The target is the UPF0291 protein EUBELI_00985 from Lachnospira eligens, or possibly one domain of it.

Target sequence: MVTEKTLERINELYHKSKAEGLTDAELAEQKQLRADYVKAFRENLRGQLESIKIKNPDGSLIDVKARHDEKMKRLAEEQAEKGN

Starting minibinder: GDSQADAIALLLGRIHDLFAAFLEEALGKVETRREFRRALRRLKREVRREMRRLKRYIIDPESLRQIRRVLRSHIHPLELLWRAERKDGLANQ

Computed backbone of the complex, before any changes:
Amino acid sequence: MVTEKTLERINELYHKSKAEGLTDAELAEQKQLRADYVKAFRENLRGQLESIKIKNPDGSLIDVKARHDEKMKRLAEEQAEKGN
Amino acid sequence: GDSQADAIALLLGRIHDLFAAFLEEALGKVETRREFRRALRRLKREVRREMRRLKRYIIDPESLRQIRRVLRSHIHPLELLWRAERKDGLANQ
């Protein structure tokens, strides 16, 4: 989850970098906060998109998460068999 | 019977990847607010293109509305990044 506090700190470090530059510690903080933001954003977006149940014309539902999970399981099994 | 569902999952994954690529560019490489806004406009255009493709597979209007709502809720926070200060404390550019 991305918090408002995280966004505020990212913006603060950006403005400081433009005004006076960042220390090595602040550069490391900036990189970590940006990486954390990207990871949380991607996880949240994927989770929300996969939670949608898509309705077919016949009334049945497509479960995007189940389809993705099944595909990843199948690919992992194919990789294991190929590696043998 | 499963090709429609696979296509939908693929297109949703491509949309996710568009956001991921944008974030890595915008938070890793972009140096100006103008570059950020340009990248965000490009993301919006690419997402709109994928939504047109999704509409070929998804007929239910409510499903499409839910997808659009999720995408809009993720675009909005990105518009808040690198905003110019709106009152005191604004650095002169």

The site runs along the target's helices, where Tyr37, Val38, Phe41 and Leu45 form a nonpolar strip bordered by Arg34, Arg42 and Arg46, and continues onto a loop and strand bearing Ile52 and Ile54. The binder covers it mainly with its first and third helices. None of these binders has been made or assayed, so all structures and binding effects are predictions.

## Position 2

Glutamate in place of Asp2 is predicted to be harmful. The aspartate forms a salt bridge with the target's Arg67, whereas glutamate finds no lasting partner. The charge is the same, so the extra length may be at fault. The starting design stays.

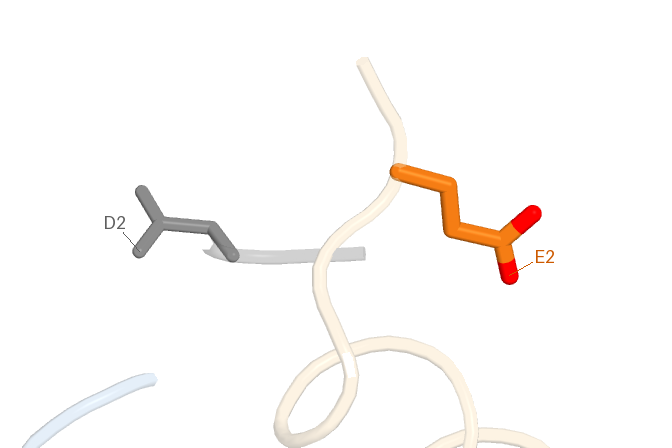
Glutamate in place of Asp2, with the old side chain gray and the new orange; target residues, blue in other close-ups, are too distant to appear. Only one of the repeated predictions is pictured each time, with dashes for its possible hydrogen bonds; the text goes by what most predictions agree on, which may be fewer bonds.

## Position 85

Isoleucine in place of Glu85 brings a predicted gain. Near the end of the third helix, the glutamate only grazes the target's His15, while isoleucine rests against target Ile10 and makes a backbone hydrogen bond to Asn11. A branched nonpolar side chain seems to anchor this end. This mutant becomes the best design so far.

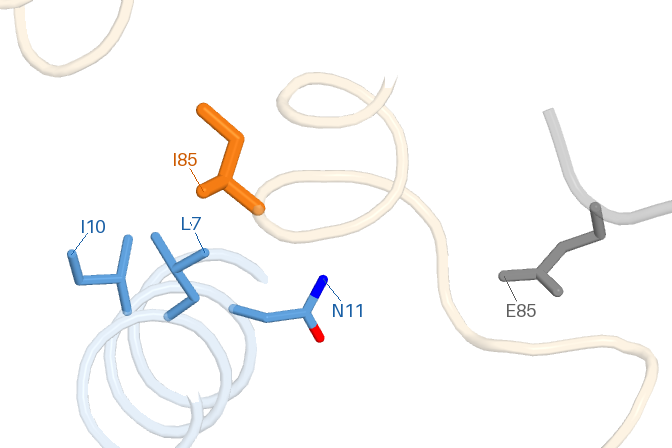
Isoleucine in place of Glu85, with target Leu7, Ile10 and Asn11.

## Position 83

Valine in place of Arg83 is predicted to be harmless. The arginine merely brushes the target's Asn11 and valine holds no contact, so little seems at stake here. The replacement is not kept.

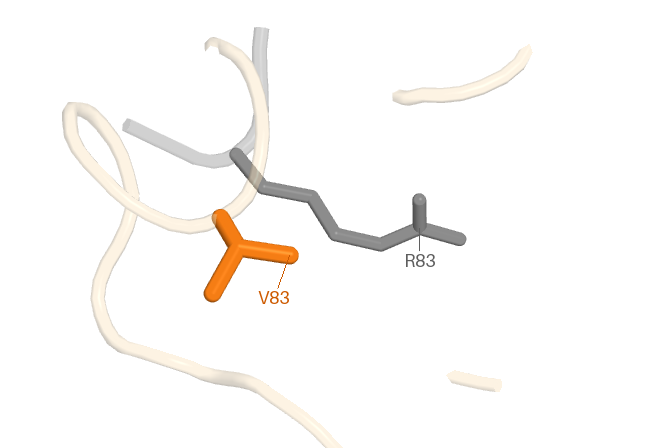
Valine in place of Arg83, with no target residue near enough to show.

## Positions 27, 87 and 88

Phenylalanine in place of Leu27, alanine in place of Lys87 and glycine in place of Asp88 are together computed to be neutral. Phenylalanine preserves leucine's contacts with target Arg34 and Tyr37 and also reaches Ile10 and Val38, while binder position 87 loses its backbone hydrogen bond to target Asn11. The effects may cancel or each be small. None is carried forward.

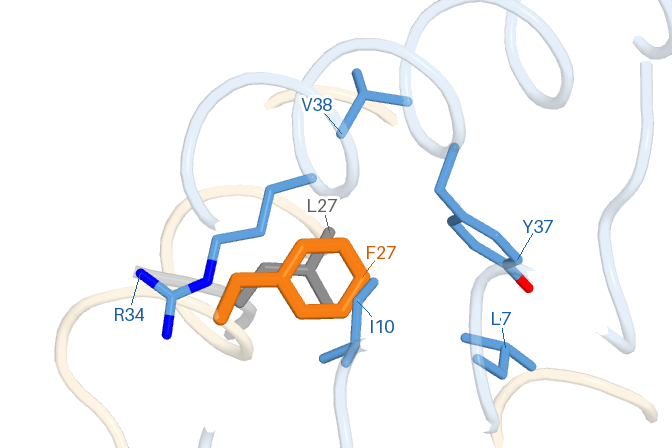
Phenylalanine in place of Leu27, with target Leu7, Ile10, Arg34, Tyr37 and Val38.

## Position 27

Glutamine in place of Leu27 gives a large predicted loss. From the first helix, leucine lies against target Arg34 and Tyr37 and makes a backbone hydrogen bond to that arginine. Glutamine trades all this for contact with target Val38. A polar amide probably suits the tyrosine ring and the arginine's hydrocarbon stem poorly, and leucine stays.

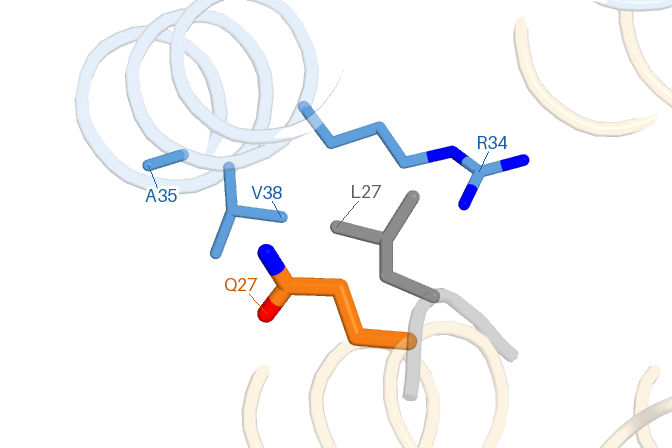
Glutamine in place of Leu27, with target Arg34, Ala35 and Val38.

## Positions 2, 66 and 81

A mutant with tryptophan in place of Asp2, isoleucine in place of Gln66 and aspartate in place of Leu81 is computed to be unfavorable and is dropped. In this background neither residue at position 2 has a stable contact, and both at 66 touch target Ile52. Aspartate at 81 hydrogen-bonds to target Tyr37 but gives up leucine's packing against Leu7. A charge in this nonpolar patch is a plausible cause, though it is not tested alone.

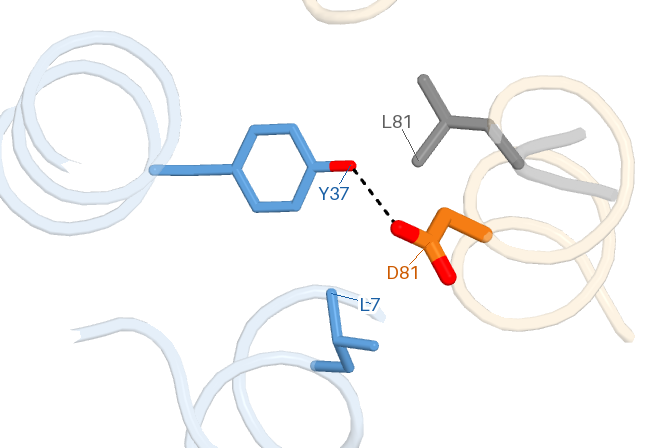
Aspartate in place of Leu81, with target Leu7 and Tyr37.

## Position 63

Tryptophan in place of Ser63 is predicted to be harmful. Serine sits against target Ile54 and hydrogen-bonds to the backbone of Lys55; tryptophan bonds to the backbone of Lys53 instead. Although the ring touches both Ile54 and Lys55, the binder's Ile58 and Asp60 lose hold of them, suggesting that its bulk displaces the binder's loop. Serine is retained.

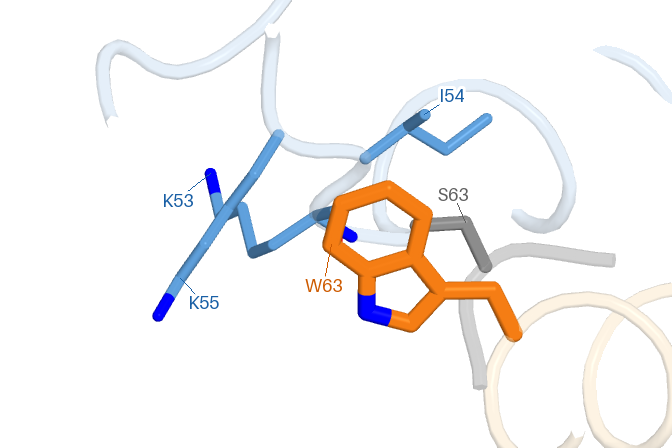
Tryptophan in place of Ser63, with target Lys53, Ile54 and Lys55.

## Position 23

Valine in place of Leu23 makes no appreciable predicted difference. Both nestle among the target's Tyr37, Val38 and Phe41, so a smaller nonpolar side chain apparently suffices. The best design so far keeps leucine.

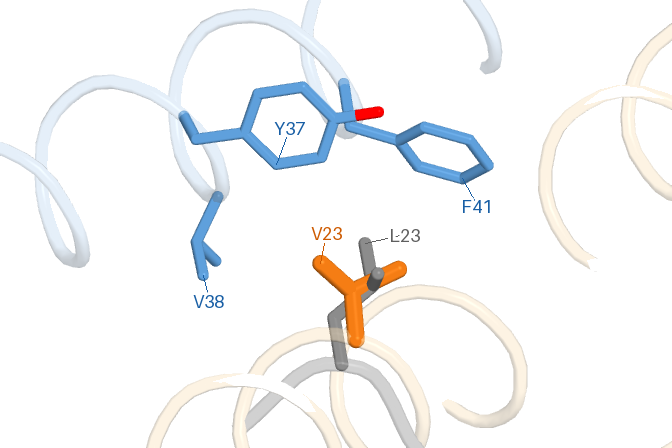
Valine in place of Leu23, with target Tyr37, Val38 and Phe41.

## Positions 24, 60 and 86

Combining phenylalanine in place of Glu24, tryptophan in place of Asp60 and leucine in place of Arg86 is computed to be strongly unfavorable. Position 24 loses its packing against target Val38, while 60 still meets target Lys55. Position 86 loses a backbone hydrogen bond to target His15 and most of its contact with Tyr14, although a possible repulsion from Arg34 also goes. The binder's His16 lets go of target Arg42 as well. No single replacement can be blamed, and all are discarded.

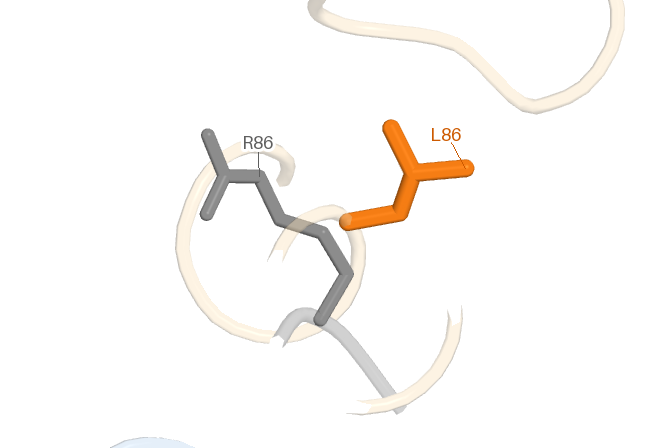
Leucine in place of Arg86, with no target residue within drawing range.

## Position 20

Glutamate in place of Ala20 is predicted to be harmless. Alanine's packing against target Arg42 becomes a salt bridge, and the contacts do not explain why this brings no advantage. Alanine stays.

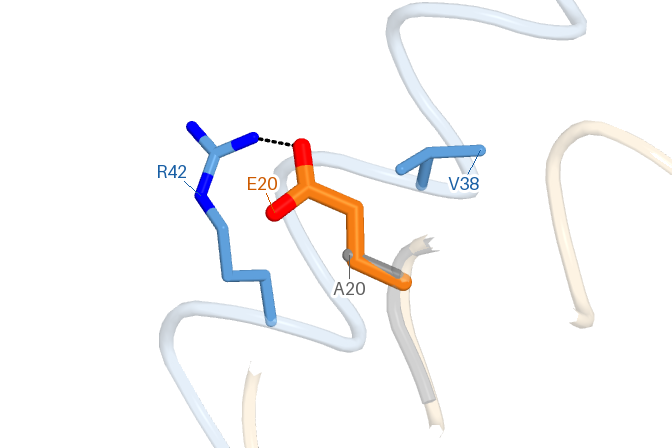
Glutamate in place of Ala20, with target Val38 and Arg42.

## Position 88

On its own, glycine in place of Asp88 is computed to be neutral. Either residue only skims the target's His15, so this loop side chain seems to contribute little. The replacement is not adopted.

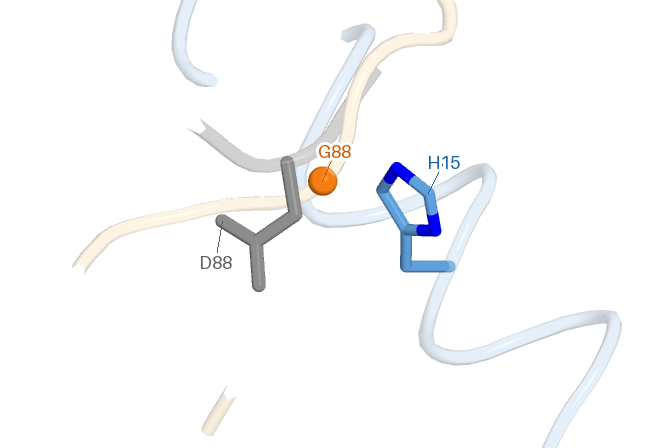
Glycine in place of Asp88, with target His15.

## Positions 1, 59 and 73

Serine in place of Gly1, proline in place of Ile59 and arginine in place of Ser73 together yield a predicted gain. Position 1 remains without a steady partner, but two glancing contacts firm up: proline settles against target Pro57, and arginine hydrogen-bonds to target Gln48. Proline may stiffen the loop and arginine has more reach than serine, though their contributions cannot be separated. All three enter the best design so far.

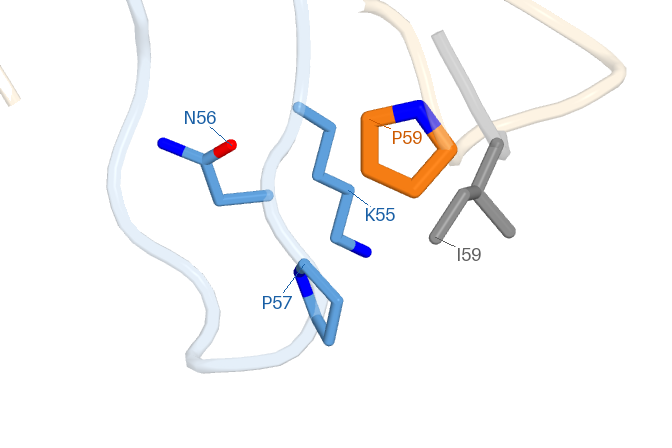
Proline in place of Ile59, with target Lys55, Asn56 and Pro57.

## Position 85 again

Methionine in place of Ile85 results in a predicted loss. The packing against target Ile10 and the backbone hydrogen bond to Asn11 give way to faint contact with Leu7 and Asn11. Both side chains are nonpolar, so isoleucine's compact, branched shape probably matters, and it is kept.

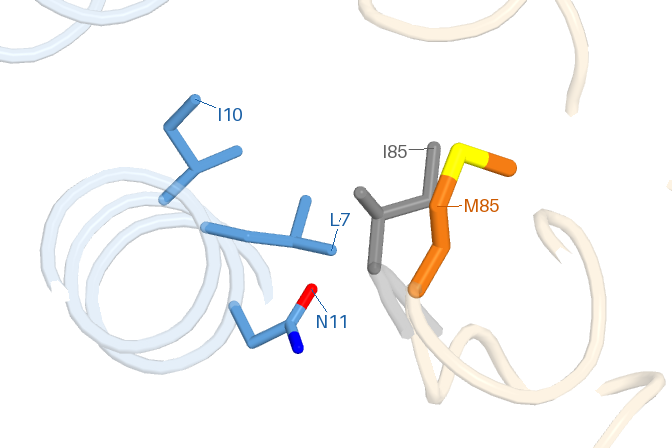
Methionine in place of Ile85, with target Leu7, Ile10 and Asn11.

## Position 27 again

Arginine in place of Leu27 is predicted to be very harmful. It leaves target Arg34 and Tyr37 for Ala35 and, as with glutamine, the binder's Leu23 also slips off target Tyr37. Repulsion from Arg34 may contribute, but lost nonpolar packing would account for both mutants. Leucine remains.

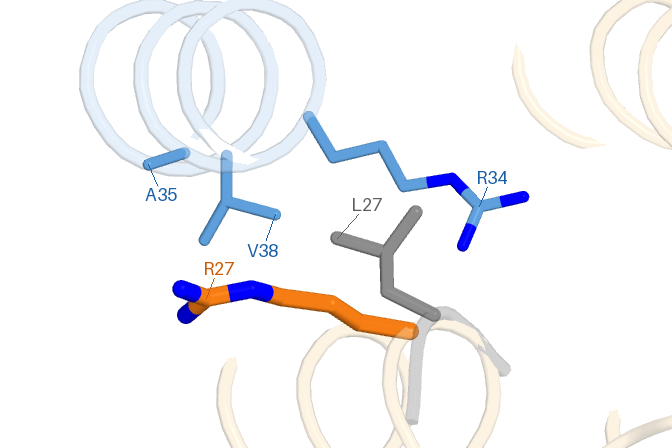
Arginine in place of Leu27, with target Arg34, Ala35 and Val38.

## Position 16

Glutamate in place of His16 is predicted to be helpful. Like histidine, it lies against the target's Arg42, Leu45 and Arg46, but it exchanges a hydrogen bond to the Arg42 backbone for a salt bridge with that side chain. A negative charge likely suits this basic edge of the strip, and the replacement is kept.

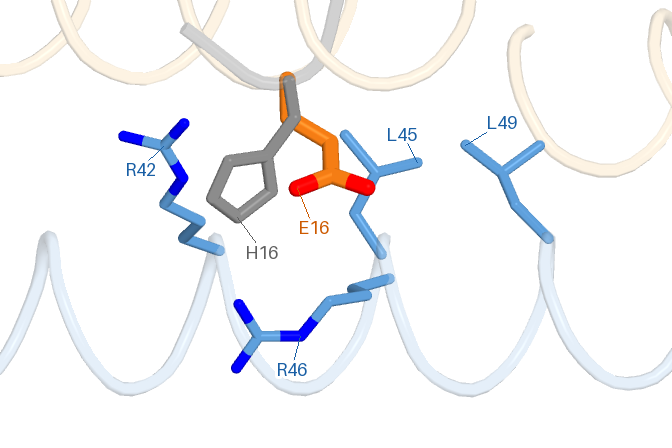
Glutamate in place of His16, with target Arg42, Leu45, Arg46 and Leu49.

## What the predictions favor

The best design overall carries Ser1, Glu16, Pro59, Arg73 and Ile85. It shows a large predicted gain over the start, with a confidently modelled interface.

Its sequence: SDSQADAIALLLGRIEDLFAAFLEEALGKVETRREFRRALRRLKREVRREMRRLKRYIPDPESLRQIRRVLRRHIHPLELLWRAIRKDGLANQ

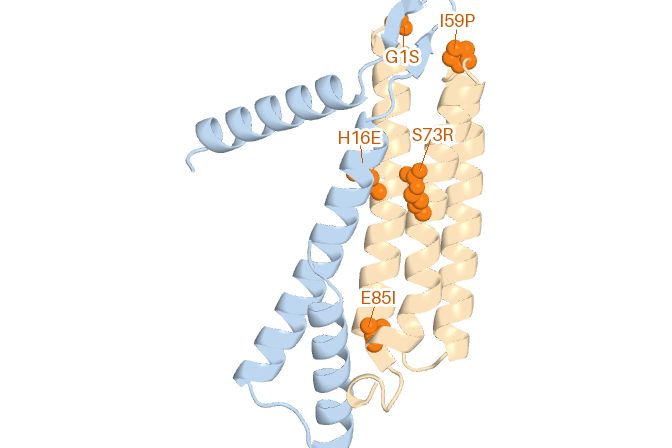
The whole final complex, with the target pale blue, the binder pale orange and the side chains that differ from the start as orange spheres.

The predictions favor a nonpolar core, with binder Phe19, Leu23, Leu27, Leu78 and Leu81 covering the strip around target Tyr37 and Phe41. Position 27 needs a hydrophobic side chain, leucine or apparently phenylalanine, while 23 also accepts valine. At one end of the site, binder position 85 does best with isoleucine against target Ile10. At the other, the binder's small Ser63 fits beside the target's strand.

Around this core, polar contacts depend on placement: glutamate paired with target Arg42 is a predicted gain at binder position 16 but neutral at 20. Binder Pro59 and Arg73 are supported only as a group with Ser1.

The binder replacements to avoid are glutamine or arginine at 27, tryptophan at 63, methionine or glutamate at 85 and glutamate at 2. Aspartate at 81 and hydrophobic replacements at 24, 60 and 86 are suspect too, though their predicted losses come only from combined mutants.